Substitutions in a nanobody against arsenate reductase

Target, arsenate reductase from Alphaproteobacteria: MTVTIFHNPNCSTSRNVLQMIRDTGVEPEVVQYLKTGWTVEGLKTLLAEAGLTPREAMRTRGELVGELGLLEDGVSDATILAAMVAHPVLVERPIVRTPKGVVLARPKERVLEVL

Starting nanobody: QVQLVESGGGLVQPGGSLRLSCVASGFPDGGRYYADMGWFRQAPGKEREGLSRIYGGFSGATSYSDSVKGRFTISRDNAKNTVYLQMNSLKPEDTAVYYCARIRYGHLSPNEYAYWGQGTQVTVSS

Modelled complex:
């Protein structure tokens, strides 16, 4: 079973979800997206597989999202997606991909839907 | 373009029933992913009130406000991308515009980053 986690080791939810995957006996591919970044097509595909719009997958904490005007009504999904590619931290985490599907594991128990 | 469309409102006598529908379209189809969905209402001169929520994930759990618990039932048909609100034992105080909403599971208030429908009027009057 091929499992990928888009992981931030500084995030407790991301660490907990990684441990939940390992507790099933699976060693996932761990992608530290803050280091590798996102491509437009890769992120677009990942979010669509998760059933999420860019707006739904956007982190809303911190000053950057406000500085970029991304919280305003009417901001397009394309604008948010481009901002996420330019600033990988804007994507909420962790995202987990398995053969069963893709989820944003917030809360962490959502990962069980794809394991 | 994403959209939520409510239907099924109308005029009904006290004690009657209505079934509201909310059809979601244009949202990404992730197969097993279903957003949390909720029903809200707003009476004239009042703030929008949350009525019910159905969890989009594994459990399918539901919750209800005290004002509608026991009278209203939320349900969904994932094949049709539709959420329902069955409203029984309707009272004049249930008169309001009813809205459905799509919200991200577990991390945001219903009003933050939610998608809303345009609403459907329910009037309970003799």
């Amino acid at each position: 079973m091929t499992v990928t986690i888009f992981h931030n080791p500084n995030c407790s939810t991301s660490r907990n979800v990684l441990q939940m995957i390992r507790d099933t006996g699976v060693e996932p591919e761990v992608v530290q997206y803050l280091k590798t970044g996102w491509t437009v097509e890769g992120l677009k595909t990942l979010l669509a597989e998760a059933g999420l719009t860019p707006r739904e997958a956007m982190r809303t904490r911190g000053e950057l999202v406000g500085e970029l005007g991304l919280l305003e009504d009417g901001v397009s999904d394309a604008t948010i997606l481009a901002a996420m590619v330019a600033h990988p931290v804007l994507v909420e985490r962790p995202i987990v991909r398995t053969p069963k599907g893709v989820v944003l594991a917030r809360p962490k128990e959502r990962v069980l839907e794809v394991l | 373009q994403v959209q939520l469309v409510e239907s099924g409102g109308g005029l009904v006598q006290p004690g009657g029933s209505l079934r509201l529908s909310c059809v979601a379209s244009g949202f990404p189809d992730g197969g097993r992913y279903y957003a949390d969905m909720g029903w809200f209402r707003q009476a004239p001169g009042k703030e929008r009130e949350g009525l019910s929520r159905i969890y989009g994930g594994f459990s399918g759990a539901t919750s209800y406000s005290d004002s509608v618990k026991g009278r209203f039932t939320i349900s969904r048909d994932n094949a049709k991308n539709t959420v329902y609100l069955q409203m029984n034992s309707l009272k004049p105080e249930d008169t309001a515009v009813y809205y459905c909403a799509r919200i991200r599971y577990g991390h945001l208030s219903p009003n933050e980053y939610a998608y809303w429908g345009q609403g459907t009027q329910v009037t309970v009057s003799s």

The site mixes charged and uncharged surface. The binder's Pro28 lies against target Ala48 and the loop from Gly51 to Thr53. In CDR3, Arg102 forms a salt bridge with target Glu56, and Tyr115 hydrogen-bonds to target Thr53. Aromatic binder residues meet the target's Arg106, Arg110 and Glu113. Numbering is sequential along each chain.

Every structure, gain and loss described here is computed rather than measured. Each mutant is made from the best design so far, called the reference, and compared with it. All substitutions are in the binder.

Is the mutant with arginine 32 to glycine and leucine 108 to valine an upgrade or a downgrade for binding?

Result: A predicted downgrade. Arg32 in CDR1 only grazes target Lys100 and Glu113, and Leu108 in CDR3 has no stable contact, yet the mutant cannot be placed reliably on the target. The contacts do not explain the loss.

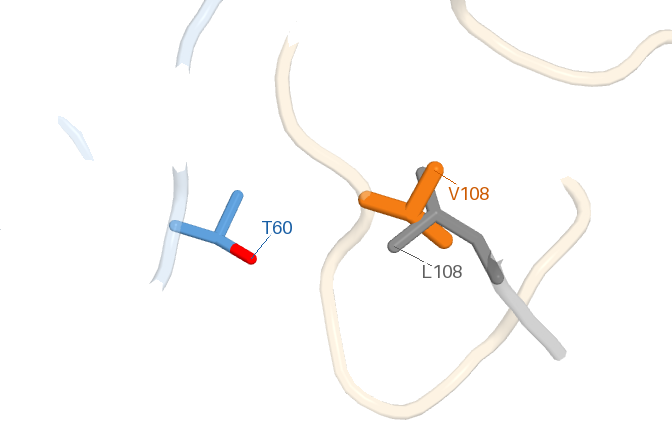
Leucine 108 to valine near target Thr60, overlaid on the reference pose, with the old side chain gray, the new one orange and the target blue. In every panel, a dashed line is a polar contact in that particular model; the discussion ignores those that don't recur across predictions.

Do tyrosine 33 to tryptophan, phenylalanine 58 to leucine and glycine 106 to arginine build on the reference or undermine it?

Result: They undermine predicted binding. In the reference, Tyr33 rests against target Arg110, Phe58 touches and makes a backbone hydrogen bond to target Glu113, and Gly106 has no regular partner. The mutant has no dependable pose. Resizing the aromatic residues may spoil their fit, but no substitution can be singled out.

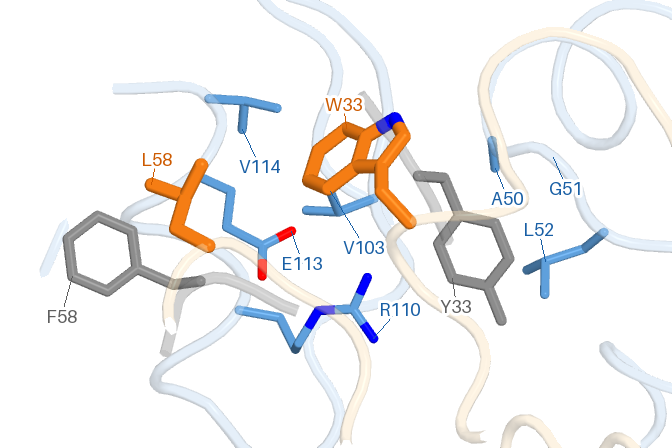
Tyrosine 33 to tryptophan and phenylalanine 58 to leucine, overlaid on the reference pose near target Arg110 and Glu113.

Could you say whether glycine 57 to glutamate with tyrosine 115 to valine is a favourable change?

Result: No, it is predicted to be unfavourable. Tyr115 hydrogen-bonds to target Thr53 and lies against Glu56, and valine has neither its hydroxyl nor its reach. The new glutamate may also repel target Glu113, which Gly57 brushes. Either could explain why no clear binding mode emerges.

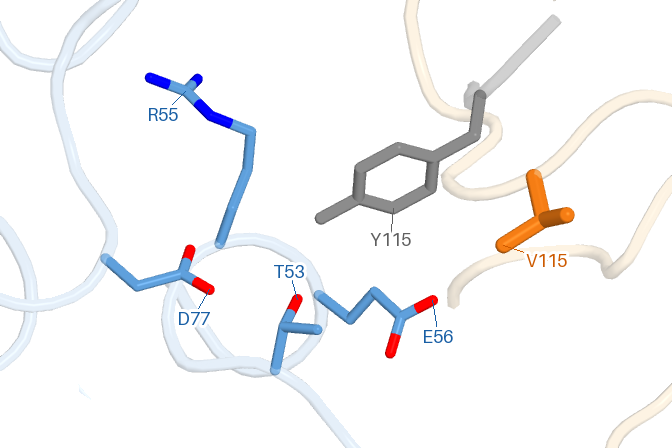
Tyrosine 115 to valine, with target Thr53, Arg55, Glu56 and Asp77.

If glycine 30 to arginine, phenylalanine 58 to arginine and tyrosine 105 to proline were the only differences, would binding remain the same?

Result: No, it is predicted to increase, and this mutant becomes the reference. Where Tyr105 leans on target Arg106, Pro105 sits against Leu52 and Leu104, a plausible match for its compact, nonpolar ring. Arg58 keeps the backbone hydrogen bond to target Glu113 and brings a complementary charge, though the packing there is lost. Position 30 stays peripheral.

Elsewhere, binder Ala114 now meets target Glu56, and binder Arg104 hydrogen-bonds to the backbone of target Arg55 despite their like charges. The credit belongs to the substitutions as a set.

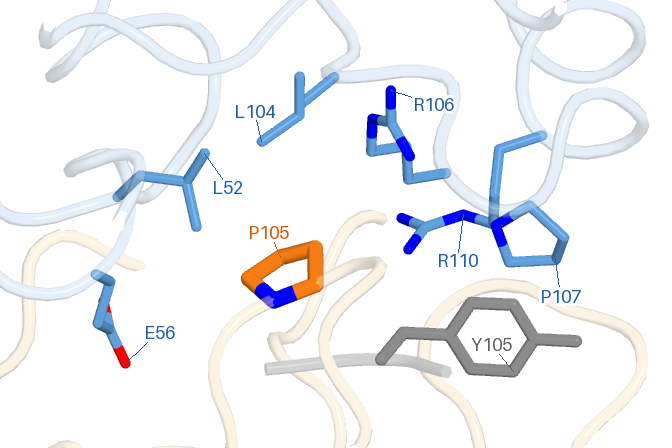
Tyrosine 105 to proline, with target Leu52, Leu104 and Arg106.

Is tyrosine 34 to asparagine an upgrade or a downgrade?

Result: A predicted upgrade, and it is carried forward. Tyr34 in CDR1 lightly touches target Arg110, while Asn34 skims both Arg110 and Gly51. A smaller polar side chain may fit this edge more easily, though such faint contacts explain little.

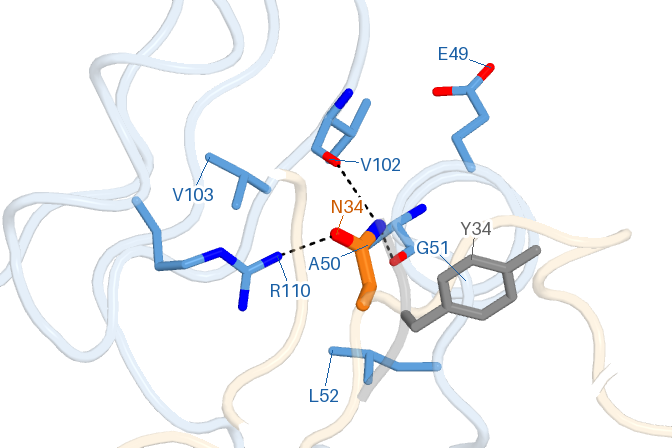
Tyrosine 34 to asparagine, with target Gly51 and Arg110.

Do phenylalanine 27 to proline and aspartate 29 to asparagine build on the reference or undermine it?

Result: They undermine modelled binding. Position 27 still grazes target Thr53 but no longer Glu56, and position 29 loses its light touch on Gly51. Binder Arg102 also loses its hydrogen bond to the target's Gly51 backbone, suggesting that changes in CDR1 can spread to CDR3.

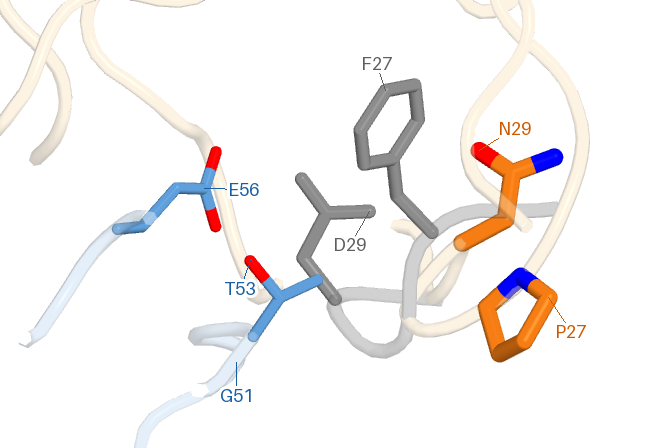
Phenylalanine 27 to proline and aspartate 29 to asparagine, with target Gly51, Thr53 and Glu56.

Is glycine 57 to tyrosine with serine 59 to asparagine a favourable change?

Result: No, it is computed to be unfavourable. Tyr57 settles against target Pro107, Arg110 and Glu113, while position 59 gives up a faint contact with Glu113. Added contact does not ensure improvement, perhaps because this CDR2 loop needs glycine's backbone freedom.

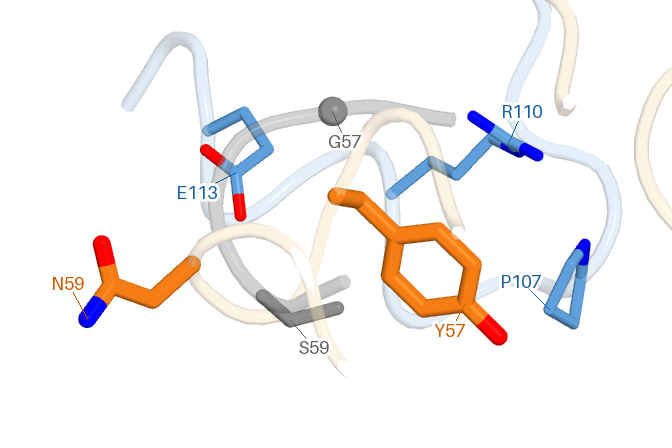
Glycine 57 to tyrosine and serine 59 to asparagine, with target Pro107, Arg110 and Glu113.

With only arginine 58 to leucine and arginine 104 to glycine, would binding remain the same?

Result: No, it is predicted to fall sharply. Arg58 only brushes target Glu113 in this reference, but Arg104 bonds to the target's Arg55 backbone and lies along Glu56 and Thr60. The mutant has no reliable pose. Losing the long Arg104 side chain is the likelier cause, although it is not tested alone.

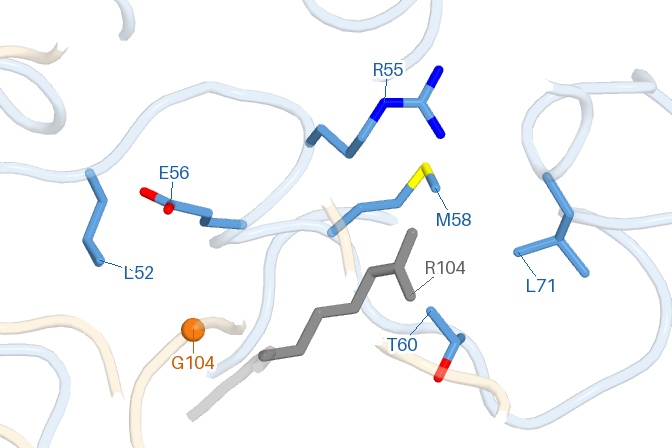
Arginine 104 to glycine, with target Arg55, Glu56 and Thr60.

Is asparagine 34 to methionine with aspartate 36 to tryptophan an upgrade or a downgrade?

Result: A large predicted downgrade. Both original residues sit at the fringe of target Arg110, and the mutant's placement is uncertain. Tryptophan removes a negative charge near that arginine and, together with methionine, may crowd the site.

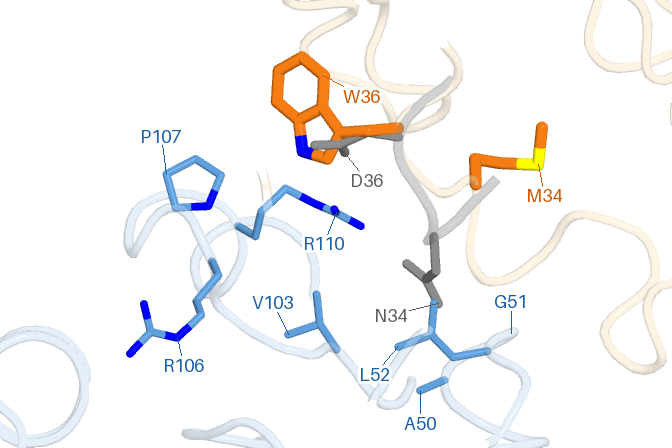
Aspartate 36 to tryptophan and asparagine 34 to methionine, overlaid on the reference pose near target Gly51 and Arg110.

Do asparagine 34 to histidine, alanine 35 to asparagine and proline 105 to isoleucine build on the reference or undermine it?

Result: They severely undermine predicted binding. Asn34 and Ala35 make only glancing contacts, whereas Pro105 rests on target Leu52 and Leu104. No convincing pose remains. Isoleucine is also nonpolar, so proline's shape may matter, or the larger CDR1 residues may not fit.

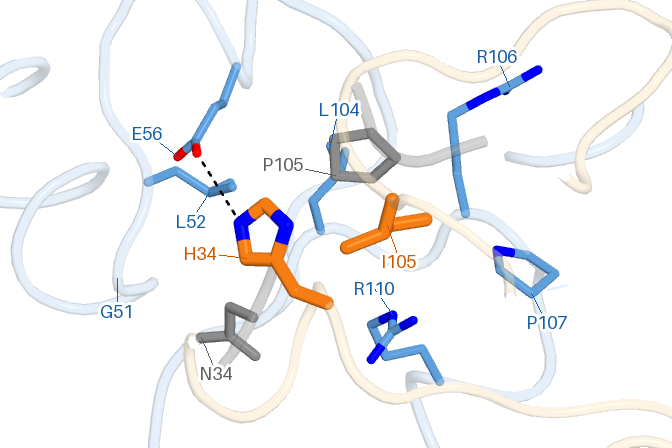
Proline 105 to isoleucine and asparagine 34 to histidine, with target Leu52, Leu104 and Arg110.

Could you say whether phenylalanine 27 to lysine with tyrosine 115 to tryptophan is favourable?

Result: No, it is predicted to be very unfavourable. Tyr115 here hydrogen-bonds to target Thr53 and Asp77 and nestles against Arg55 and Glu56, while Phe27 skims Thr53 and Glu56. The mutant cannot be positioned with confidence. Tryptophan's bulk and missing hydroxyl offer one explanation, but the lysine may contribute.

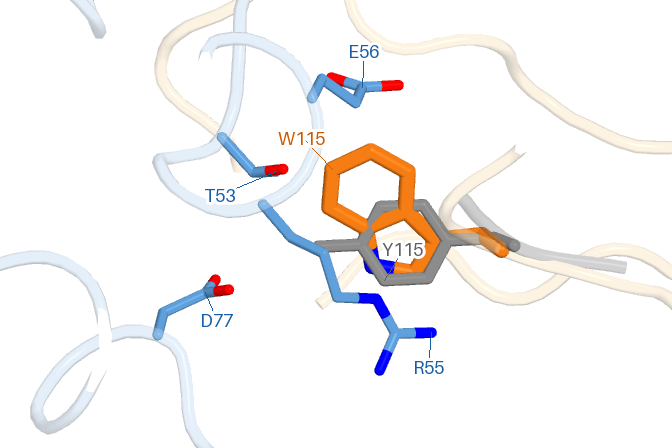
Tyrosine 115 to tryptophan, overlaid on the reference pose near target Thr53, Arg55, Glu56 and Asp77.

With only asparagine 34 to histidine, glycine 56 to glutamine and arginine 102 to lysine, would binding remain the same?

Result: No, a steep decrease is expected. Arg102 both pairs with target Glu56 and bonds to the Gly51 backbone. Lysine keeps the charge but may not span both partners as arginine's forked tip does. The other substitutions add bulk near target Arg110, and with no trustworthy pose the cause stays open.

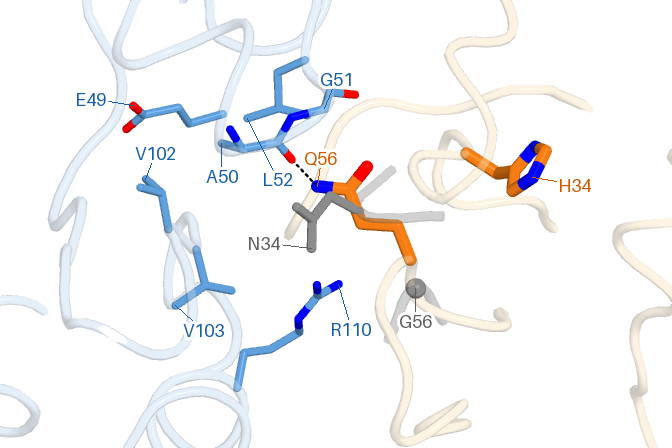
Glycine 56 to glutamine and asparagine 34 to histidine, with target Gly51 and Arg110.

Is aspartate 29 to glutamate with tyrosine 55 to leucine an upgrade or a downgrade?

Result: A predicted upgrade, and both join the reference. Position 29 loses its slight contact with target Gly51, and Leu55 just reaches target Arg110, where Tyr55 by now has no lasting contact. The benefit may be indirect: binder Arg58 closes against target Glu113, and binder His107 and Asn111 against target Thr60, although a backbone hydrogen bond between binder Gly106 and target Arg106 disappears.

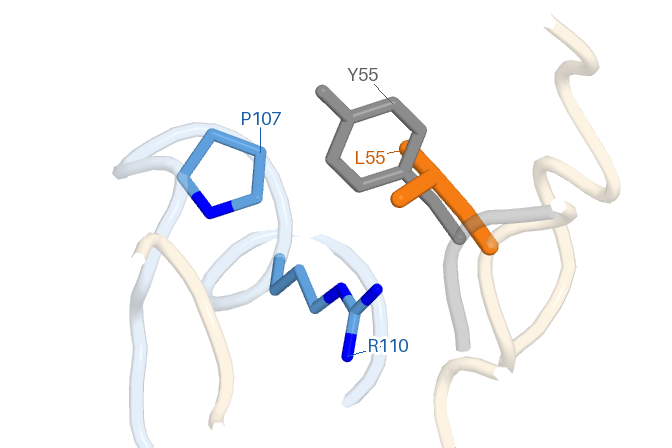
Tyrosine 55 to leucine, with target Pro107 and Arg110.

Does glycine 31 to glutamine build on the reference or undermine it?

Result: It greatly undermines predicted binding. Gly31 has no stable contact, and Gln31 only grazes target Glu56, but the nanobody shifts. Its Pro28 loses packing with target Gly51 and Thr53, and its Pro105 with Leu52. Glycine probably permits a CDR1 shape that keeps these residues seated.

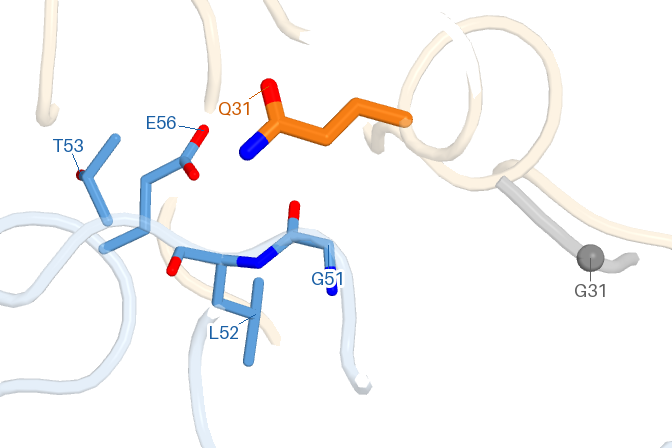
Glycine 31 to glutamine, with the earlier binder overlaid on the new pose near target Gly51, Leu52, Thr53 and Glu56.

Is isoleucine 103 to leucine a favourable change?

Result: No, it is predicted to be strongly unfavourable. Neither residue steadily touches the target, yet binder Arg104 loses its packing against target Glu56, and binder His107 its hydrogen bond and packing with Thr60. Isoleucine, which branches close to the backbone, may brace CDR3 in a way leucine cannot.

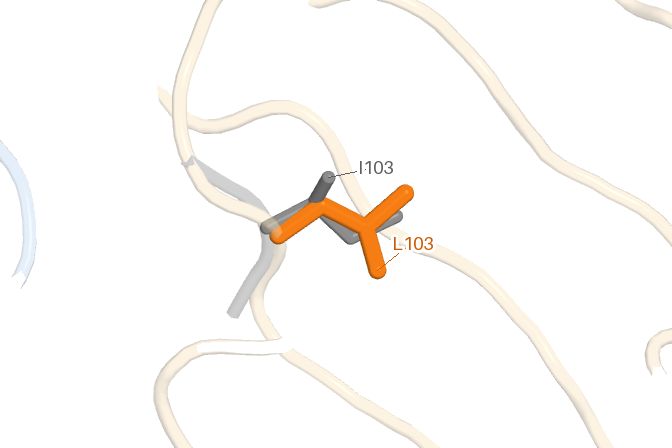
Isoleucine 103 to leucine, with no target residue near enough to draw.

The best design overall is predicted to bind far better than the start, with a confidently modelled interface. It carries Glu29, Arg30, Asn34, Leu55, Arg58 and Pro105.

Final nanobody: QVQLVESGGGLVQPGGSLRLSCVASGFPERGRYNADMGWFRQAPGKEREGLSRILGGRSGATSYSDSVKGRFTISRDNAKNTVYLQMNSLKPEDTAVYYCARIRPGHLSPNEYAYWGQGTQVTVSS

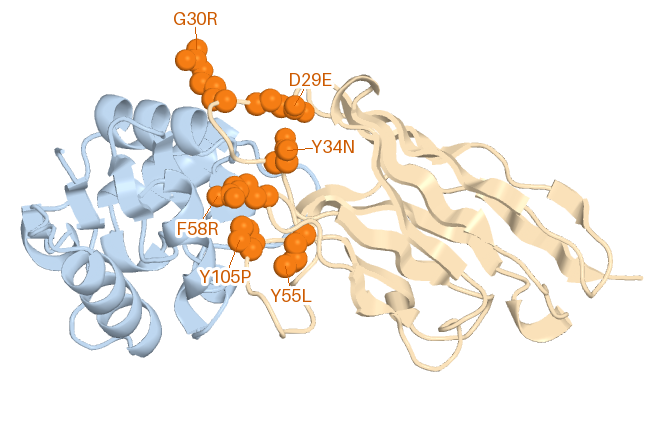
The final complex, with the target pale blue, the binder pale orange and side chains that differ from the start as orange spheres.

What does this target want from a binder? The predictions favour an interface led by CDR3, with arginines at 102 and 104 around target Glu56, a compact proline at 105 against Leu52 and Leu104, and a tyrosine at 115 that hydrogen-bonds to Thr53 and Asp77. The binder's polar His107 and Asn111 cover target Thr60, and its small Ala114 fits against Arg55 and Glu56. From the other loops, Pro28 rests on target Gly51 and Thr53, Asp36 forms a salt bridge with target Arg110, and Arg58 meets target Glu113.

The predictions also favour keeping binder Gly31 and Ile103, which seem to shape their loops, and prefer asparagine to tyrosine at 34. With less certainty, because those substitutions come in groups, they discourage added bulk at binder positions 34 to 36, 56 and 57, and even similar replacements for Arg102 and Tyr115.